Side-chain swaps in a nanobody against a CopG family regulator

The target was a bacterial CopG family transcriptional regulator: MGERKFKQSDYMSLQLMEIESFRMALSHQSEENVSFQDAVVLWIAQGYADEFRTQYMKNKGEAEPATA

The starting nanobody, numbered sequentially rather than by an antibody scheme, was: QVQLVETGGGLVQPGGSLKLSCAASGSSFRPSIMGWYRQAPGKQRELVATMLGEAYKHSEDSVKGRFTISRDNAKNTVYLQMNSLKPEDTAVYYCNAIRVLFGQTEYWGQGTQVTVSS

Here is the predicted structure of the unmutated complex.
């Protein structure tokens, strides 16, 4: 039976994994050790947090956030 | 599907300048880690510069102060401004992009030749 409601723990866990993958990719490309804290700052500054939320809600089949 | 196309290469004299462009096309060219790599004949491909947004840029020591990476998000284009070119900068230059949401996907362009010769 599929679950339709947003689960905060799944959301946080998946986003943290995406941020860590992002941190690793950036560290590898720059040949510098990018800290997780710096990666979070960059993640938010680039709009990835907002995009992640939008795509996560679409992937879970939840209704789009109410417009207006 | 993202496609990367590099342009702007050519023949230039030592001390000259070139500006490379990497135009991205496709439905999902969105916030990405962008990079420029180069490969000289008989050598391994090497990183030249990388960027994420405006705030994070990194260049290899051999090109620091001479090459600058930048982007124009309205045109989905990343640039490499190359100044004070030297013969050892002669190589094929490749644009690279890593898309970072819901799985990482890496894209490469076909490359553009830069030749620095007197």

Binding was never measured; all structures and outcomes here were predicted by computation.

Consider the nanobody swaps p.Arg30Tyr, p.Gly53Ile and p.Leu101Met, one in each CDR loop. The old residues had no assignable contacts, because the starting design, which served as the first reference, could not be placed reliably on the target. Relative to that reference, predicted affinity was about unchanged. The mutant's placement was also uncertain, so it revealed little about these positions and was set aside.

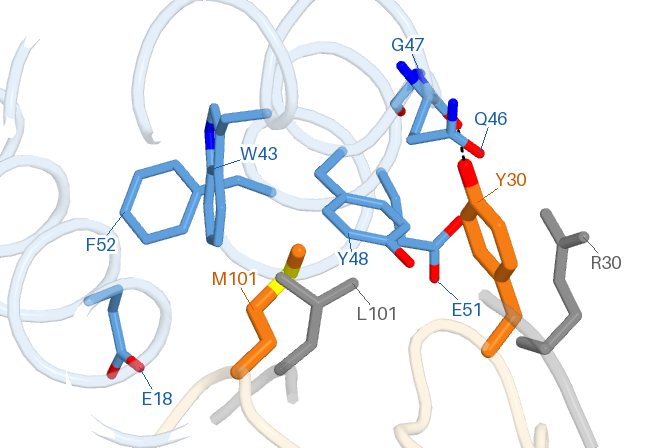
The swaps p.Leu101Met and p.Arg30Tyr near target Trp43, Tyr48 and Phe52, with old side chains gray, new ones orange and target residues blue. In every panel, a dashed line is a polar contact in that particular model; only those that persist from model to model count as bonds in the text.

The next mutant combined p.Ser28Leu in CDR1 with p.His58Lys in CDR2, where again the old contacts were unknown. In simulations, it was predicted to bind more favorably, and it became the reference. The complex now had a defined arrangement: nanobody Lys58 hydrogen-bonded to the backbone of target Ser30 and lay against target Glu32, while nanobody Leu28 found no consistent partner. A long, positive side chain plausibly suited this acidic loop, although the two swaps were not separated.

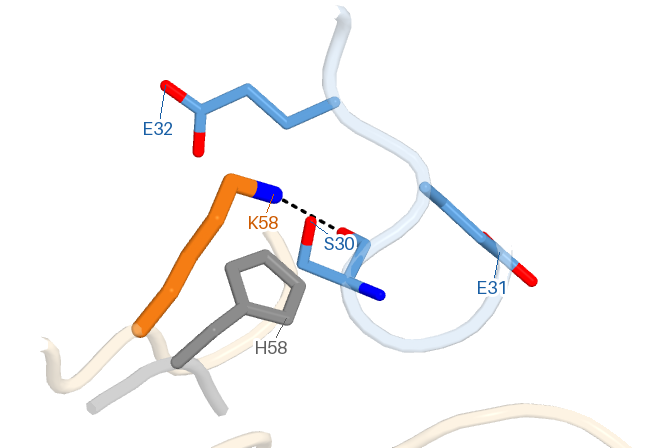
The swap p.His58Lys beside target Ser30, Glu31 and Glu32.

The swaps p.Arg30Trp, p.Thr50Arg and p.Gly103Thr were then made together. Nanobody Arg30 and Gly103 had only grazed target Glu51 and Glu18, respectively, whereas Thr50 had hydrogen-bonded to the backbone of target Gln29 and touched target Ser30. Introduced into the reference, the swaps produced a predicted loss in binding, and no reliable placement remained. Arginine may have been too long for a site so near the target backbone, but any of the three could have been responsible.

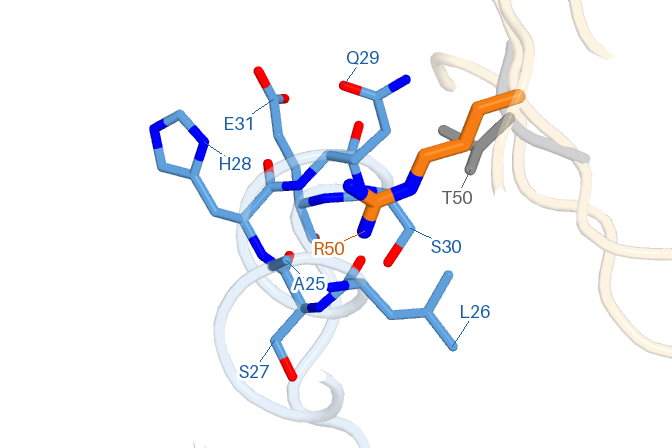
The swap p.Thr50Arg, overlaid on the earlier complex, near target Gln29 and Ser30.

Consider p.Leu101Ala alone. This CDR3 leucine had nestled against target Trp43, Glu51 and Phe52. Relative to the reference, predicted affinity was lowered, and the nanobody's position became uncertain. Leucine can cover aromatic rings and shield them from water, and alanine's methyl group was probably too short to do so.

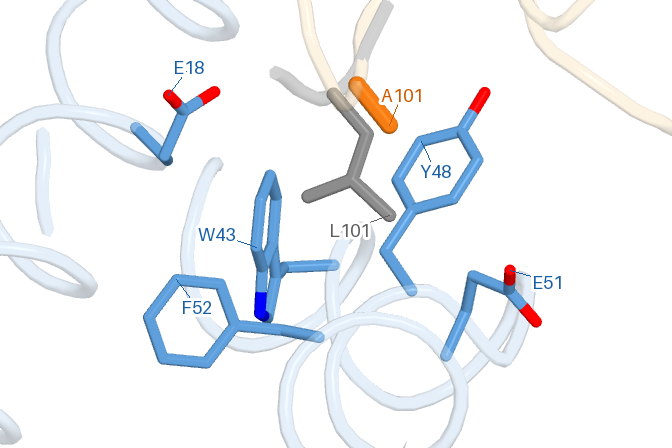
The swap p.Leu101Ala, overlaid on the earlier complex, near target Trp43, Glu51 and Phe52.

Another single swap, p.Ile33Val, altered a CDR1 residue that had rested on target Phe22, Ala25, Leu26 and Gln29. In simulations, this mutant was predicted to bind less favorably than the reference and lacked a dependable orientation. Valine keeps the branched shape of isoleucine but is one carbon smaller, so this largely nonpolar helix face seemed to require a close fit.

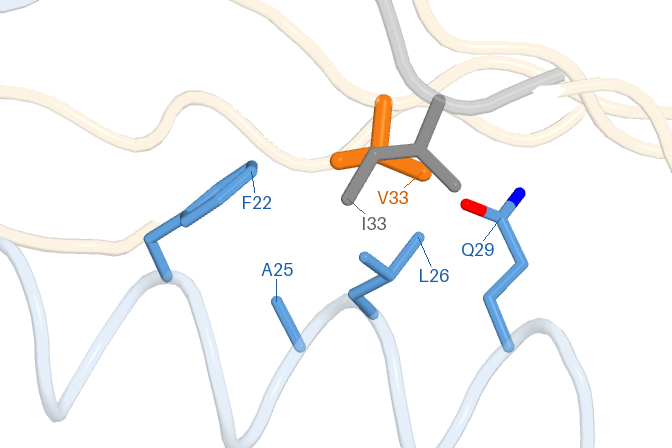
The swap p.Ile33Val beside target Phe22, Ala25, Leu26 and Gln29.

The pair p.Tyr56Ile and p.Lys58Arg came next. Nanobody Tyr56 had contacted target Leu26, Ser30 and Leu42 and hydrogen-bonded to target Ser30 and Glu32, while nanobody Lys58 had also engaged the latter two. Introduced into the reference, the pair produced a loss in computed binding and left the complex unresolved. Arginine preserved the charge, which made the missing aromatic ring a likely cause, though a poor fit of arginine's broader tip was also possible.

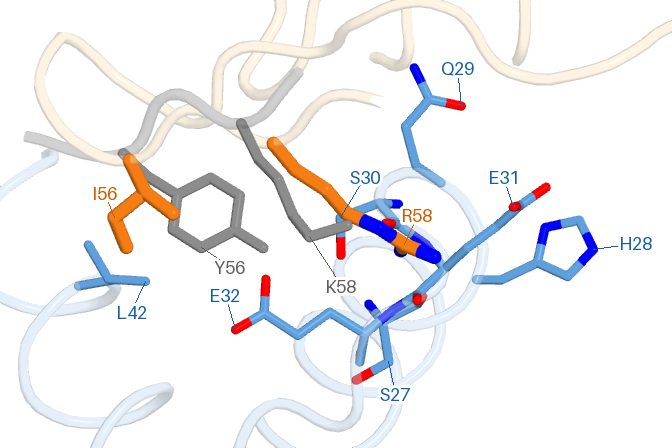
The swaps p.Lys58Arg and p.Tyr56Ile, overlaid on the earlier complex, near target Ser30, Glu32 and Leu42.

Consider p.Thr50Ala, p.Phe102Thr and p.Gly103Asp. Nanobody Thr50 had met target Gln29 and Ser30, and Gly103 had skimmed target Glu18. Nanobody Phe102 had leaned on target Phe52 and Gln55, with its backbone hydrogen-bonded to target Glu18. Relative to the reference, predicted affinity was greatly lowered, and no trustworthy complex emerged. Removing a hydroxyl, losing a ring and placing an acid near a glutamate could each have contributed.

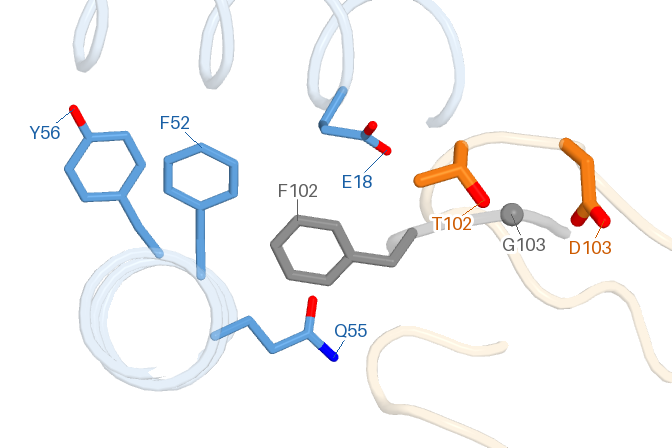
The swaps p.Phe102Thr and p.Gly103Asp near target Glu18, Phe52 and Gln55.

The following mutant carried p.Gly35Trp and p.Leu52Tyr. Nanobody Gly35 had made marginal contact with target Gln29, and Leu52 had sat against target Phe22 and Gln46. In simulations, the mutant was predicted to bind far less favorably than the reference and had no settled position. Both swaps added bulk, so crowding was a reasonable explanation, particularly where tryptophan replaced a residue with no side chain.

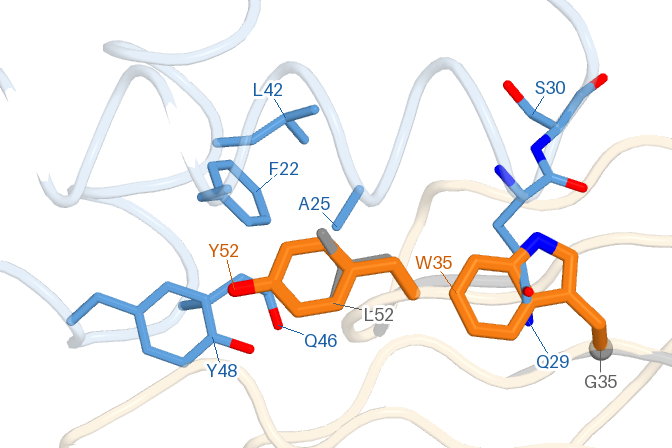
The swaps p.Leu52Tyr and p.Gly35Trp, overlaid on the earlier complex, near target Phe22, Gln29 and Gln46.

The same nanobody leucine, adjoining target Phe22 and Gln46, was next changed alone by p.Leu52Ser. Introduced into the reference, this swap produced a gain in predicted binding and was carried forward. Ser52 still touched target Phe22, now met target Leu26 and hydrogen-bonded to target Gln46. Elsewhere, the backbone of nanobody Ser32 bonded to target Tyr48 and nanobody Lys58 settled against target Ser30, while nanobody Leu47 left target Glu31 and Thr50 lost its bond to target Gln29. A small polar residue probably suited the glutamine's amide and let the loops seat differently.

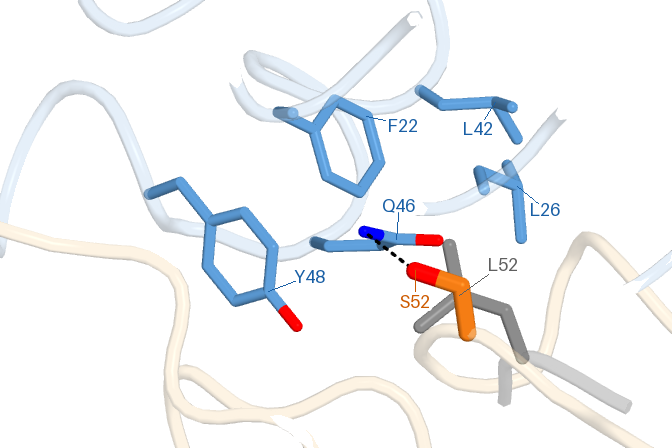
The swap p.Leu52Ser among target Phe22, Leu26 and Gln46.

Consider p.Tyr56Trp with p.Phe102Met. Nanobody Tyr56 had retained its earlier packing and hydrogen bonds, and Phe102 had lain against target Phe52, Gln55 and Tyr56. Relative to the Ser52 reference, predicted affinity was lowered. Nanobody Trp56 kept the packing without the hydrogen bonds, and Met102 kept Gln55 and the backbone bond to target Glu18 but lost both aromatic partners. Nanobody Ser52 also parted from target Leu26, and Lys58 lost its bond to target Ser30. The larger indole may have displaced CDR2, or methionine may have substituted poorly for a ring.

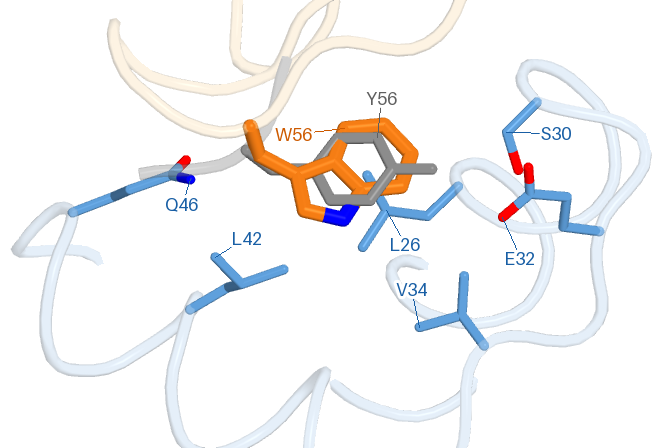
The swap p.Tyr56Trp near target Leu26, Ser30, Glu32 and Leu42.

Another mutant joined p.Pro31Leu, p.Ser32Leu and p.Tyr56Phe. Nanobody Pro31 had brushed target Tyr48, the backbone of Ser32 had bonded to that tyrosine, and nanobody Tyr56 had been hydrogen-bonded to target Ser30 and Glu32. In simulations, the mutant was predicted to bind far more favorably, and it became the reference.

Nanobody Leu31 now contacted target Gln46, Tyr48 and Glu51 and took over the backbone bond to Tyr48, leaving Leu32 without a regular partner. Nanobody Phe56 gave up the hydrogen bonds but added target Val34 to its packing, and Leu28 reached target Glu51. Meanwhile, nanobody Ile33 lost target Gln29, and Ser52 lost target Phe22 and Leu26. Leucine offers the backbone NH that proline lacks, and phenylalanine suits nonpolar surroundings, so both may have helped, but no swap could be credited individually.

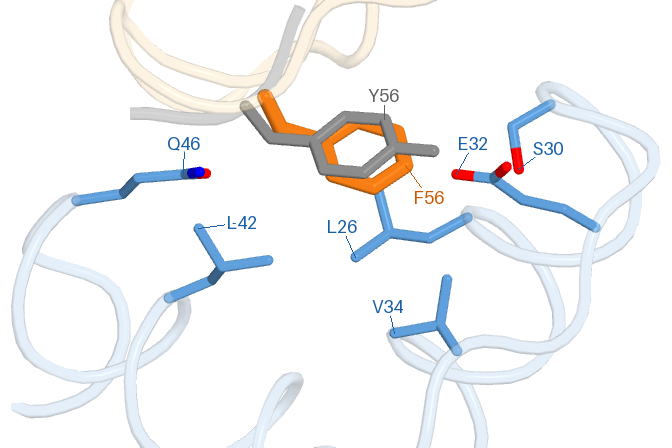
The swap p.Tyr56Phe near target Leu26, Ser30, Val34 and Leu42.

The swaps p.Leu31Thr, p.Ile33Met and p.Asn96Ser followed. Nanobody Leu31 had engaged target Gln46, Tyr48 and Glu51, Ile33 had covered target Phe22, Ala25 and Leu26, and Asn96 had hydrogen-bonded to target Gln29. Introduced into the new reference, they produced a large predicted loss in binding, with no credible placement. Threonine and serine may have fallen short of their partners, and unbranched methionine may have matched the helix poorly.

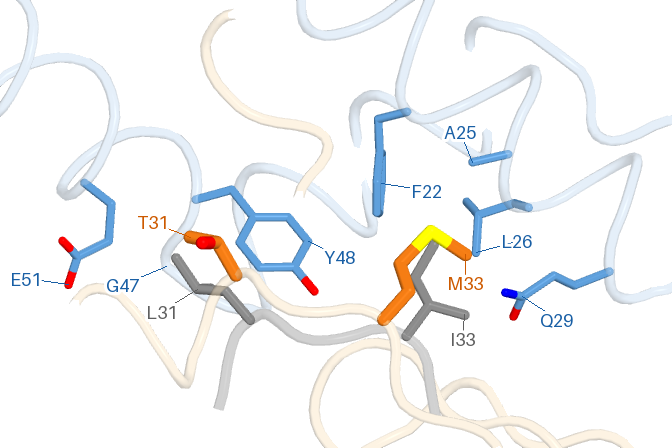
The swaps p.Ile33Met and p.Leu31Thr near target Phe22, Leu26, Tyr48 and Glu51.

Consider p.Leu31Pro, which restored the original proline, together with p.Gly103Asn. Nanobody Leu31 had held its place at target Tyr48, and Gly103 had scarcely reached target Glu18. Relative to the reference, predicted affinity was sharply lowered. Neither new residue kept a stable contact, and nanobody Leu28 lost target Glu51. Nanobody Leu32 instead touched target Tyr48 and bonded to it through the backbone, while Ser52 regained target Phe22. This supported a role for Leu31, although replacing the flexible glycine could also have been costly.

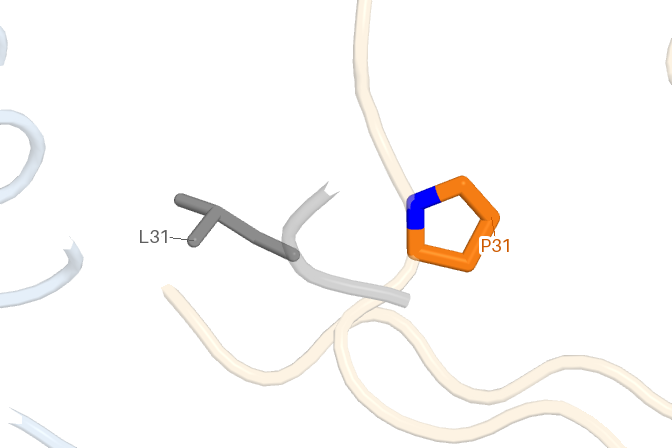
The swap p.Leu31Pro, with the earlier nanobody overlaid on the new complex and no target residue near enough to draw.

The next mutant contained p.Gly53Leu, p.Phe56His and p.Phe102Ile. Nanobody Gly53 had lightly touched target Gln46, Phe56 had contacted target Leu26, Ser30, Val34 and Leu42, and Phe102 had abutted target Phe52 and Gln55. In simulations, the mutant was predicted to bind much less favorably than the reference and could not be positioned reliably. Polar histidine probably suited the nonpolar patch poorly, though the lost ring at 102 or added bulk at 53 might have mattered as much.

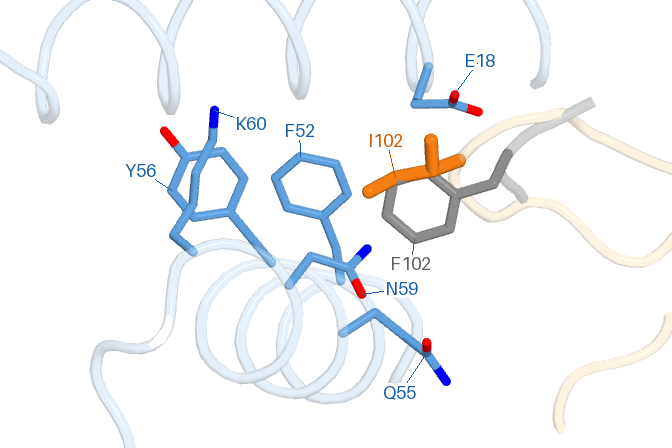
The swap p.Phe102Ile near target Glu18, Phe52 and Gln55.

Then came p.Phe56Asn, p.Asn96Gln and p.Leu101Gly. Nanobody Phe56 had occupied that same patch, Asn96 had bonded to target Gln29, and Leu101 had fitted against target Trp43, Tyr48, Glu51 and Phe52. Introduced into the reference, these swaps produced a large loss in computed binding, and the contacts became unassignable. Stripping away hydrophobic side chains seemed the likeliest cause, in line with the alanine result at 101, while the effect of the longer amide at 96 remained unknown.

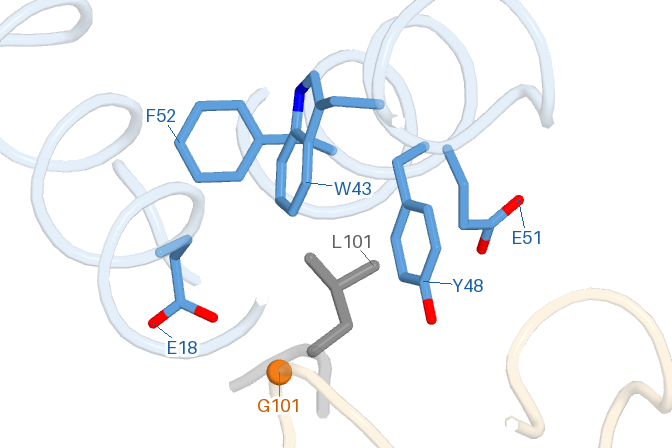
The swap p.Leu101Gly, overlaid on the earlier complex, near target Trp43, Tyr48 and Phe52.

Consider p.Gly53Leu again, now with p.Ile98Val and p.Leu101Ile. Nanobody Gly53 had bordered target Gln46, Ile98 had rested on target Gln29, and Leu101 had met the target's aromatic cluster around Trp43. Relative to the reference, predicted affinity was greatly lowered, and the orientation was again doubtful. Isoleucine branches closer to the backbone than leucine and may have fitted less well. However, both mutants carrying p.Gly53Leu fared badly, and the shortening at 98 was never tested alone.

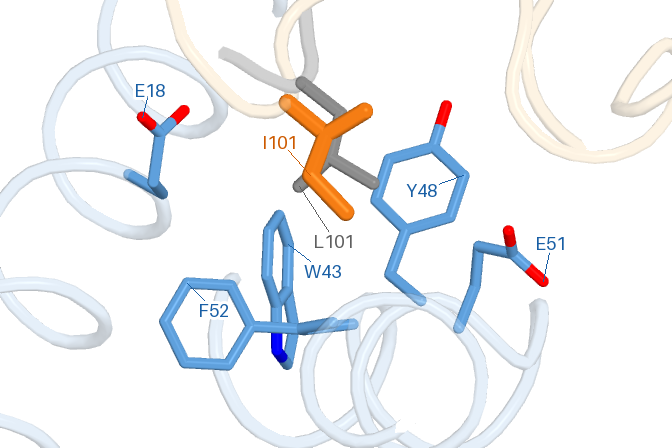
The swap p.Leu101Ile near target Trp43, Tyr48, Glu51 and Phe52.

The best design overall therefore carried p.Ser28Leu, p.Pro31Leu, p.Ser32Leu, p.Leu52Ser, p.Tyr56Phe and p.His58Lys. It was predicted to bind far better than the starting nanobody, with moderate confidence in the modelled interface.

Its sequence was: QVQLVETGGGLVQPGGSLKLSCAASGSLFRLLIMGWYRQAPGKQRELVATMSGEAFKKSEDSVKGRFTISRDNAKNTVYLQMNSLKPEDTAVYYCNAIRVLFGQTEYWGQGTQVTVSS

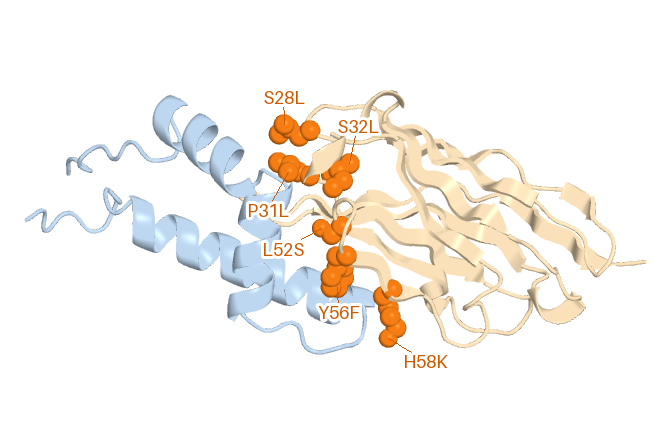
The final complex, with the target pale blue, the nanobody pale orange and side chains that differ from the start shown as orange spheres.

Against this target, the predictions favored well-fitted hydrophobic side chains on the helices. Nanobody Ile33 covered target Phe22, Ala25 and Leu26, with Val100 also touching Phe22, while nanobody Leu101 met target Trp43, Tyr48 and Phe52. Nanobody Leu31 at target Tyr48, Phe56 at target Leu26, Val34 and Leu42, and Phe102 at target Phe52 completed this surface. Among polar residues, the predictions favored a small hydrogen-bonding serine at nanobody position 52 for target Gln46 and lysine at 58, which ended in a salt bridge with target Glu32. Nanobody Tyr37 and Asn96 supplied hydrogen bonds to target Gln29.

The clearest things to avoid, because they were tested singly, were shorter side chains at nanobody positions 33 and 101. Combined swaps also argued, less decisively, against proline at 31, large residues at 35 and 52, replacing phenylalanine at 56 or 102, and giving up glycine at 53 or 103.